# A nanobody against a helix and a strand edge

An exposed β-strand offers backbone groups for hydrogen bonding, while a helix presents mostly side chains that a partner has to fit around. This site on a stress-response A/B barrel domain-containing protein puts the two side by side, so a nanobody must meet the geometry of the strand while covering a helical surface that is partly greasy and partly polar. All structures and outcomes described here are computed predictions, and none comes from an experiment.

Target sequence: MSTQTKEWILHSVIFTLKHEQGSAEEAQFLADGERILTSIPTVTNFQVYKQVSAKNNYRHGFAMEFANQADYDAYNEHPLHVQFVNERWALEVEAFLEIDYAK

Starting nanobody: EVQLVESGGGVVQPGGSLRLSCAASGFTFDEGLASWVRQAPGKGPEWVSSIDLKNDKTYYADSVKGRFTISRDNSKNTLYLQMNSLRPEDTALYYCAREYKEGGRVKIKSSQGTLVTVSS

Predicted structure:
């Protein structure tokens, strides 16, 4: 039995924060992001990463999975996601790149 | 160079109205999130309102719902905040923040801010 469909989505974003590297504010943003975004029902396999490639200047990554597009849309429209984006992301992120995968 | 220039701040009595503008130059980007943020004296930044430039969905902080309206005019590359029924607690430095693309990356640019003072 297949564990994934063609509709499965891996949503990833790499980003750099305005906060100084290693600051308490940086750590708090990452912890808050994980706590808030994992509370959203359609999110699975949420991960926080350090970006370590020398070929770009991003520092961090979030990644998560959705069973299908409807689950991804529900995540995007979820009040907690909207709140996090408006209240935290827009104020604290300097730059980002979203990379979504499907099989 | 990407620049955001805001205007429309000032001193107004409680119950009054102001319209803030935030004009963008150096880019013509019709997608991404555009936001108004305020910072009251001695406090951290507080999100006020956002508009998703791709689909025009708008979002408001609970403290301003029903009183403030975010909008945009693409022909002038300008973001607006109509502020009605102003209260003393709305006193703050107001600035805009916009997503823009540069070299395949999304960046967020913020303006310097315009002061709104609500007092009798």
């Amino acid at each position: 039995m297949s564990t994934q469909t063609k509709e499965w989505i891996l949503h990833s974003v790499i980003f750099t924060l305005k906060h100084e590297q290693g600051s308490a504010e940086e750590a708090q943003f990452l912890a808050d992001g994980e706590r808030i975004l994992t509370s959203i029902p359609t999110v699975t396999n949420f991960q926080v990463y350090k970006q370590v490639s020398a070929k770009n200047n991003y520092r961090h990554g979030f990644a998560m999975e959705f069973a299908n597009q409807a689950d991804y849309d529900a995540y995007n429209e979820h009040p907690l996601h909207v709140q996090f984006v408006n209240e935290r992301w827009a104020l604290e992120v300097e730059a980002f790149l979203e990379i979504d995968y499907a099989k | 160079e990407v620049q955001l220039v805001e205007s429309g701040g000032g001193v107004v009595q409680p119950g009054g109205s102001l319209r803030l503008s935030c004009a963008a130059s150096g880019f013509t980007f019709d997608e991404g999130l555009a936001s108004w943020v305020r910072q009251a004296p001695g406090k951290g930044p507080e999100w006020v309102s956002s508009i998703d430039l791709k689909n025009d969905k708008t979002y408001y902080a609970d403290s301003v719902k029903g009183r403030f309206t975010i909008s945009r005019d693409n022909s002038k590359n300008t973001l607006y905040l109509q502020m009605n029924s102003l209260r003393p607690e709305d006193t703050a430095l107001y600035y805009c923040a916009r997503e823009y693309k540069e070299g395949g990356r999304v960046k967020i640019k913020s303006s310097q801010g315009t002061l709104v003072t609500v007092s009798s």

Residues are numbered sequentially along each chain, without an antibody numbering scheme. In the starting model, the binder's V37, W47, S50 and Y59 face the target's helical residues V82, N86, E87 and L91. The binder's third complementarity-determining region, CDR3, runs along the strand, where V106 and I108 form backbone hydrogen bonds with the target's F96 and E94, respectively. Every substitution is in the binder, and each mutant is built from and compared with the best design so far.

## CDR3 and the flank of CDR2

What does E99L, near the beginning of CDR3, do to the starting design?

Predicted affinity falls sharply. The glutamate rests against the target's F96, and leucine might seem a natural partner for an aromatic ring. The mutant cannot be placed reliably on the target, however, so there are no trustworthy new contacts to explain the loss. E99 stays.

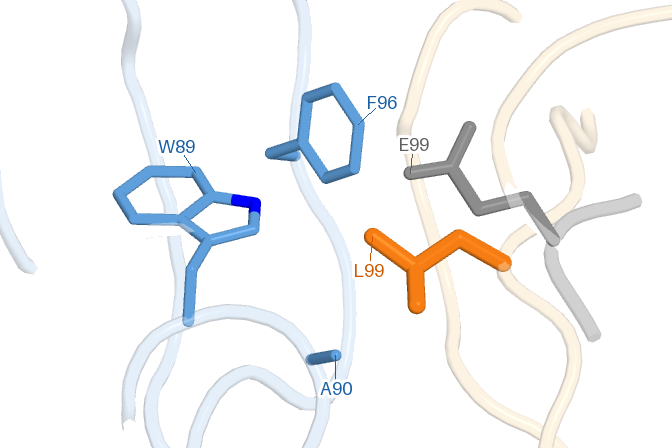
E99L is laid onto the earlier design's pose beside target W89, A90 and F96, with the old side chain gray, the new one orange and the target's residues blue. In every panel, a dashed line is a polar contact in that particular model; some don't hold up in repeat predictions, and the text doesn't count them.

How does the design respond to Y59T, on the flank of CDR2 facing the helix?

Predicted affinity is about the same. Tyrosine lies against the target's V82, whereas the smaller threonine gives up that contact and forms a hydrogen bond with the target's N86. The polar interaction may roughly repay the lost packing. The starting design remains the best so far.

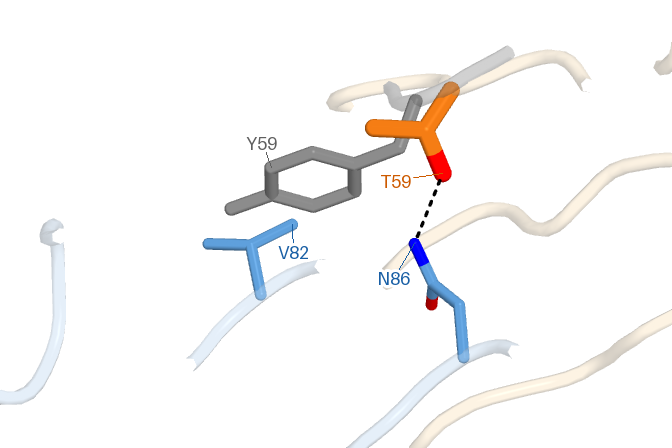
Y59T is shown with target V82 and N86.

What follows from K107R, which exchanges one positive side chain for another in CDR3?

There is little change in predicted affinity. Lysine only grazes the target's E94 and A95, and arginine does likewise. Although a glutamate is nearby, neither side chain appears to engage it closely, and the substitution is not kept.

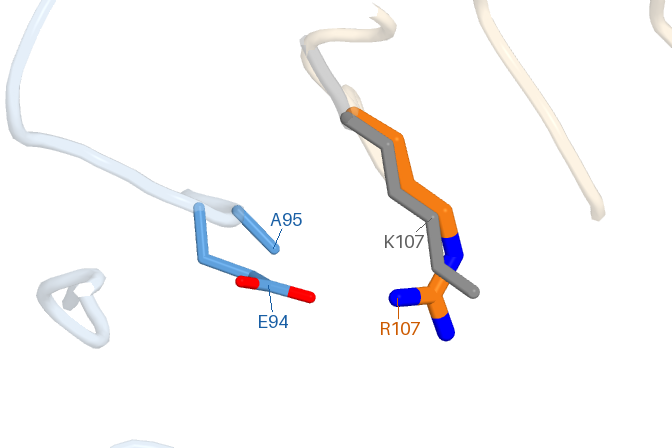
K107R is shown beside target E94 and A95.

What happens when E99Y puts an aromatic ring near the target's F96?

Predicted affinity drops steeply. The glutamate's contact with that ring gives way to a complex whose arrangement is uncertain. Aromatic rings can stack well, but nothing here shows that these do, and the starting design is retained.

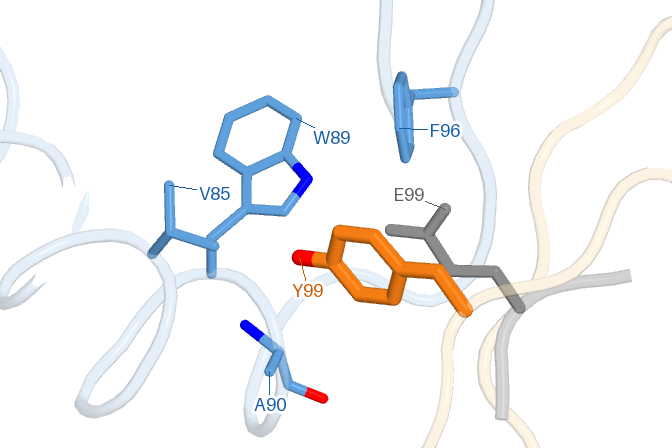
E99Y is shown among target V85, W89, A90 and F96.

## The target's Y58 loop, strand and helix

How does R105T fare, where CDR3 meets the target's loop residue Y58?

Predicted affinity rises by a large margin. Arginine lies against the target's Y58, and threonine preserves that packing while adding a hydrogen bond to the same residue. A short, branched side chain probably holds its hydroxyl in place at less cost than it takes to order a long, flexible arginine. This mutant becomes the best design so far.

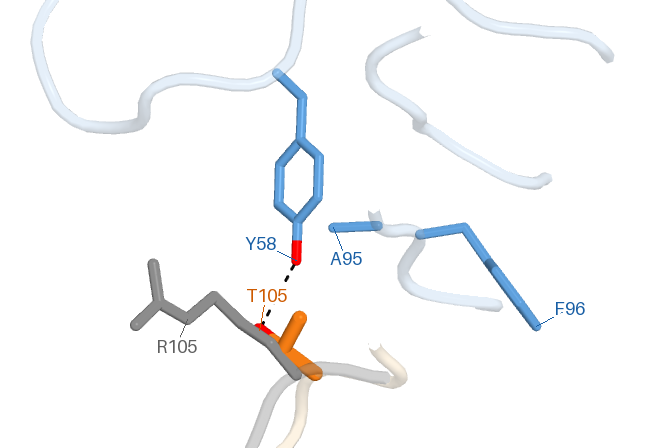
R105T is shown with target Y58, A95 and F96.

With T105 in place, what is the effect of E99Y?

Once more, predicted affinity falls a long way. This time the tyrosine is modelled against the target's F96, just as the glutamate is, so the contacts do not explain the difference. Taken with the leucine result, it suggests that the charge or shape of glutamate matters, perhaps in supporting the conformation of CDR3. E99 is kept.

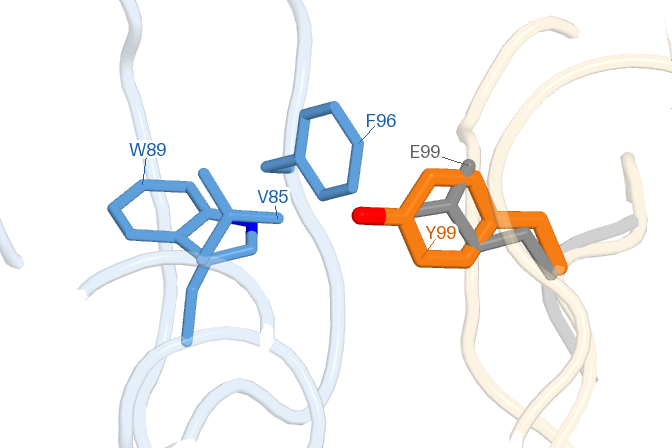
E99Y is shown near target V85, W89 and F96.

What comes of L33F, which enlarges a CDR1 side chain opposite the helix?

Predicted affinity falls. Leucine brushes the target's V85, N86 and A90, while phenylalanine presses more closely on V85 and N86. Closer contact is not necessarily a better fit: the rigid ring may crowd the helix or hinder the polar N86, which is the hydrogen-bond partner of the binder's S50. Leucine stays.

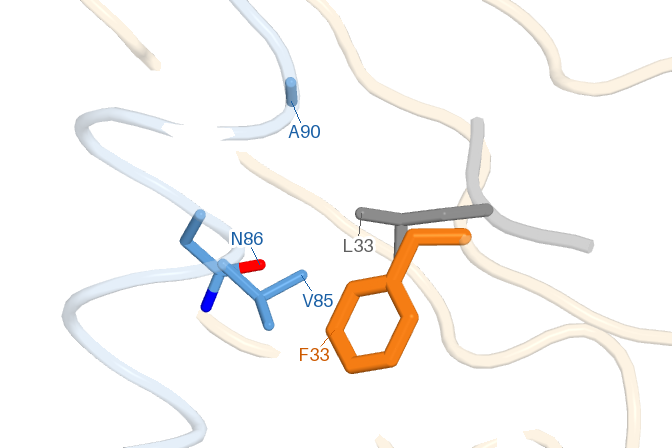
L33F is shown opposite target V85, N86 and A90.

How does K107Y, midway along the binder's strand-pairing segment, change the prediction?

This substitution raises predicted affinity. Where lysine only skims the target's E94 and A95, tyrosine settles against A95. Alanine's small methyl group plausibly leaves room for a flat ring to cover the strand, which neither lysine nor arginine does. Y107 is carried forward along with T105.

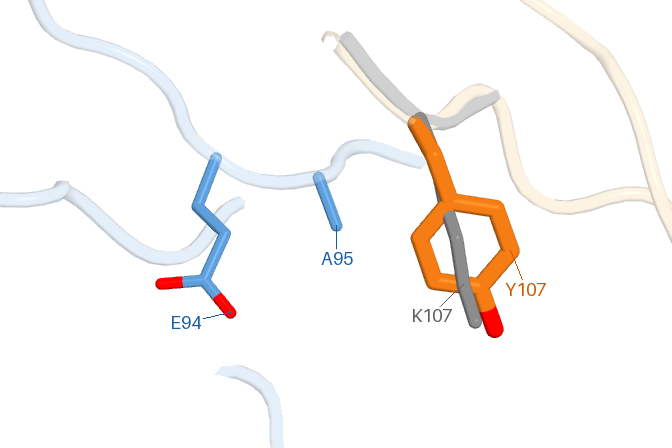
K107Y is shown beside target E94 and A95.

What is the result of T105L, which offers the target's Y58 a purely hydrocarbon neighbour?

A large fall in predicted affinity follows. Leucine still touches the target's Y58 and also reaches its L97, but the hydrogen bond is gone. Farther away, the binder's W47 loses contact with target L91, and the binder's Y59 with target N86. The extra hydrophobic contact apparently cannot replace the hydroxyl, and the greater bulk may shift how the nanobody sits. T105 is retained.

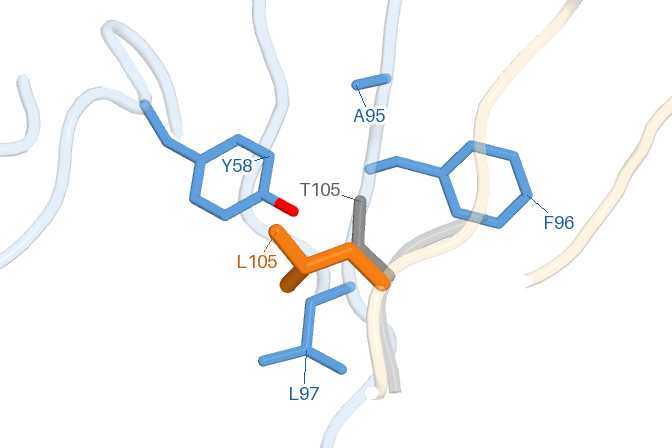
T105L is shown with target Y58, A95, F96 and L97.

## The ends of the site, at target V82 and Y58

What does Y59Q do, replacing a ring with a flexible amide beside the helix?

Predicted affinity holds roughly steady. In the best design so far, the tyrosine contacts the target's V82 and N86, and glutamine keeps only V82. Elsewhere, the binder's I108 gains contact with target A90 while its W47 loses target L91. These changes may offset each other, and Y59 remains.

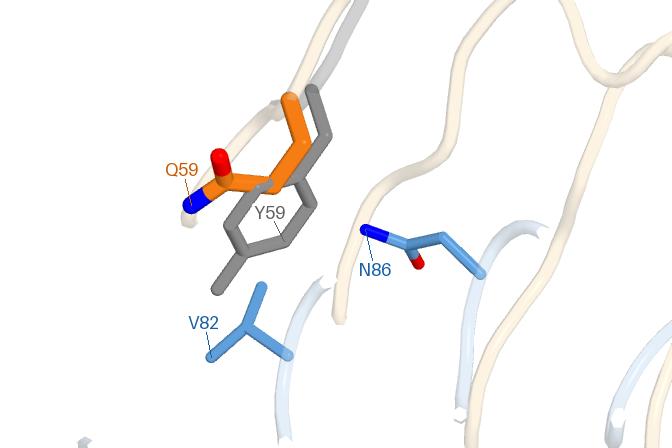
Y59Q is shown with target V82 and N86.

How does T105Y compare, with its hydroxyl carried on an aromatic ring?

Predicted affinity is far lower. Like leucine, tyrosine lies against the target's Y58 and L97 without making threonine's hydrogen bond. Its hydroxyl sits much farther from the backbone, probably too far out to serve the same partner. The design keeps threonine.

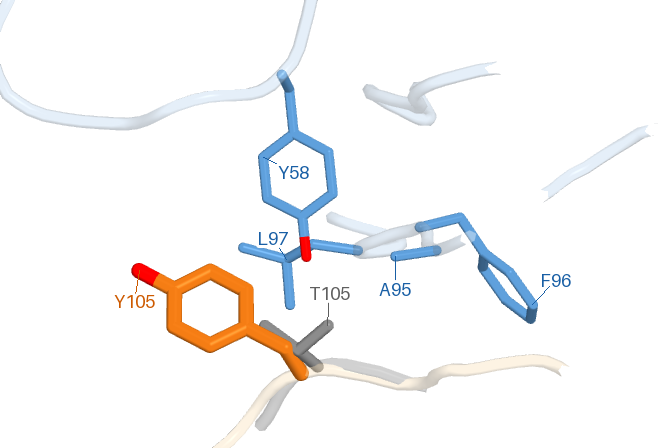
T105Y is shown with target Y58, A95, F96 and L97.

What happens when T105R restores the starting residue, now alongside Y107?

Predicted affinity goes down. Arginine keeps the packing with the target's Y58 but forfeits the hydrogen bond, while the binder's I108 picks up target A90 and its W47 parts from target L91. The gap between arginine and threonine is smaller than in the starting background, but it points the same way and again suggests that the hydrogen bond matters. T105 stays.

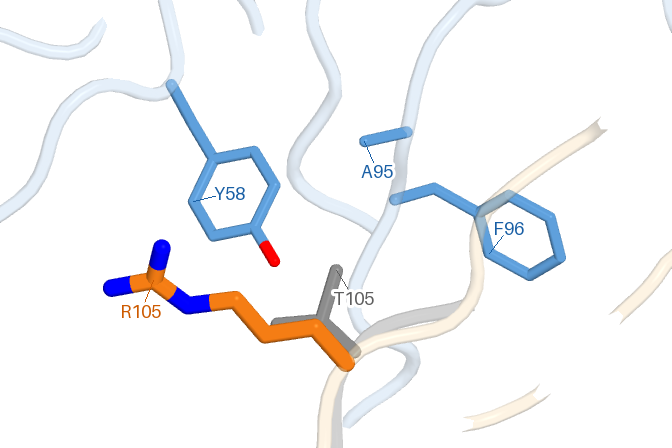
T105R is shown near target Y58, A95 and F96.

## Along CDR3 and across the helix face

What is the effect of V106S, at a residue whose backbone pairs with the target's strand?

It leaves predicted affinity essentially unchanged. Serine, like valine, forms the backbone hydrogen bond with the target's F96 and rests against that residue. The binder's I108 also gains contact with target W89 and A90. The tolerance probably reflects an interaction made largely by main-chain atoms, which serine supplies equally well. V106 is retained.

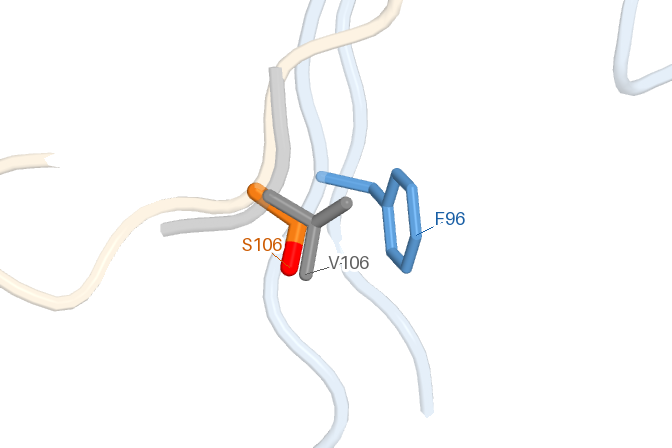
V106S is shown against target F96.

How does the design fare when G104N adds a side chain just before T105?

Predicted affinity rises. Glycine and asparagine alike make only glancing contact with the target's F96 and L97, so the local contacts do not account for the gain. The binder's I108 does come to rest on target A90, and one possibility is that asparagine, being less flexible than glycine, steadies CDR3 in a useful shape. N104 joins T105 and Y107 in the best design so far.

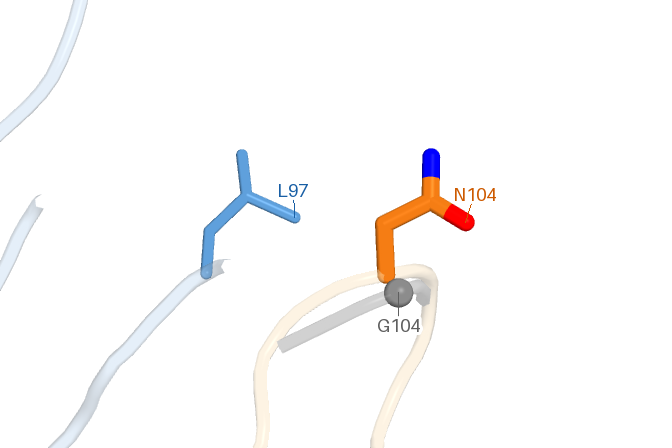
G104N is shown beside target L97.

What does S50Q bring, lengthening a polar side chain at the start of CDR2?

It lowers predicted affinity greatly. Serine forms a hydrogen bond with the target's N86, and glutamine does too while also pressing against that residue. The contacts alone reveal no loss. A reasonable inference is that the longer side chain crowds a space suited to serine, so S50 remaining in the design makes chemical sense.

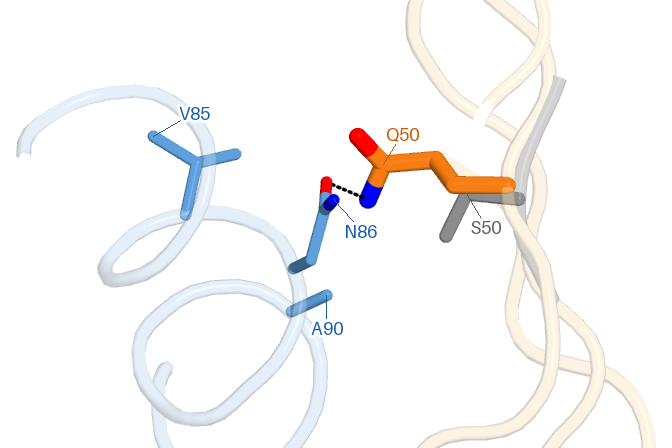
S50Q is shown opposite target V85, N86 and A90.

With N104 next door, how does T105Y turn out?

Predicted affinity again falls sharply. The ring contacts the target's Y58 and L97, the hydrogen bond to Y58 disappears, and the binder's I108 loses touch with target A90. The new neighbour does not seem to ease the preference for a compact hydrogen-bonding residue, and threonine is kept.

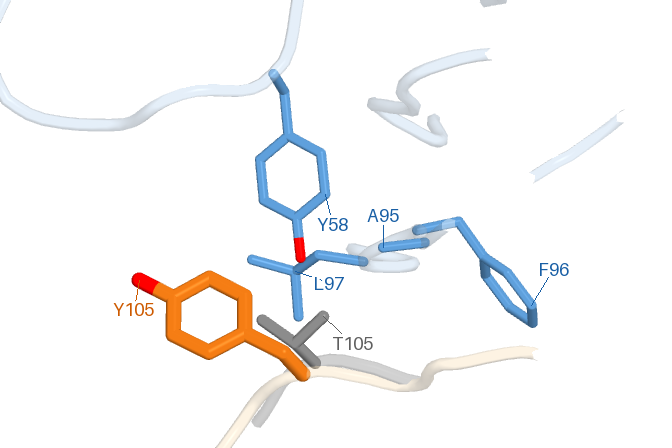
T105Y is shown among target Y58, A95, F96 and L97.

What follows when Y59K places a positive charge beside the helix?

The result is a fall in predicted affinity. Lysine maintains tyrosine's contact with the target's V82 but not with its N86. Glutamine gives up the same contact at no evident cost, though in an earlier background, so the charge is a likelier cause: lysine may shed some of its water without finding an acidic partner. Y59 stays.

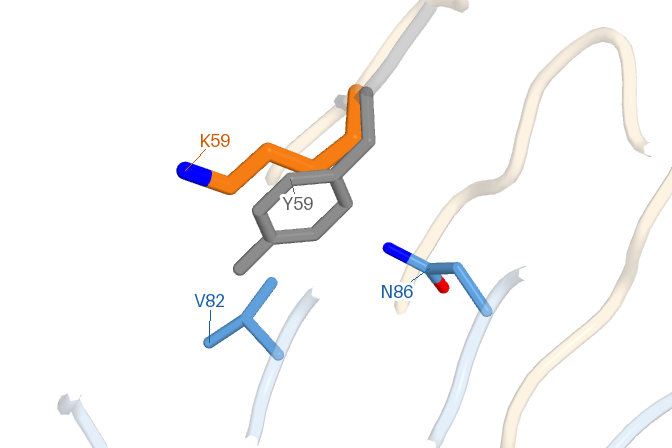
Y59K is shown with target V82 and N86.

## The whole interface

The best design overall carries G104N, R105T and K107Y, all in CDR3. Its predicted affinity is far above that of the starting nanobody, and its interface is modelled with confidence.

Final nanobody: EVQLVESGGGVVQPGGSLRLSCAASGFTFDEGLASWVRQAPGKGPEWVSSIDLKNDKTYYADSVKGRFTISRDNSKNTLYLQMNSLRPEDTALYYCAREYKEGNTVYIKSSQGTLVTVSS

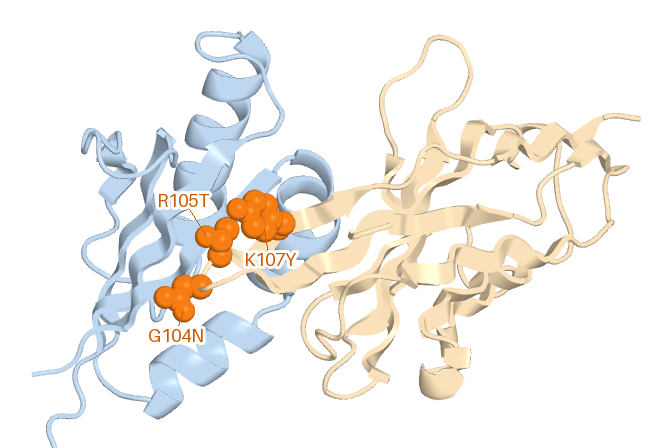
The whole final complex is shown with the target pale blue, the binder pale orange and the side chains that differ from the start as orange spheres.

Along the strand, the predictions favor a CDR3 that pairs its backbone with the target's F96 and E94 through positions 106 and 108. Position 106 accepts valine or serine, and I108 lies against the target's A90, V93 and F96. Position 105 does best with threonine, which combines packing and a hydrogen bond at the target's Y58, while leucine, tyrosine and arginine all lack that bond and fare worse. Tyrosine is preferred at 107, where it covers the target's A95, and asparagine is preferred to glycine at 104, possibly for conformational reasons. Glutamate is strongly favored over leucine or tyrosine at 99, although its contacts do not reveal why.

On the helix, the predictions favor modest side chains near the target's N86: serine at 50 to supply a hydrogen bond, and leucine over phenylalanine at 33. Position 59 is more permissive, with tyrosine, threonine and glutamine faring similarly. The binder's V37 and W47 cover the target's L91, and its S110 forms a hydrogen bond with the target's K18, but these positions, like 108, are not varied here.

The substitutions to avoid, by these predictions, are those that remove the hydrogen bond at 105, put a hydrophobic or aromatic residue at 99, add bulk at 33 or 50, or place lysine at 59.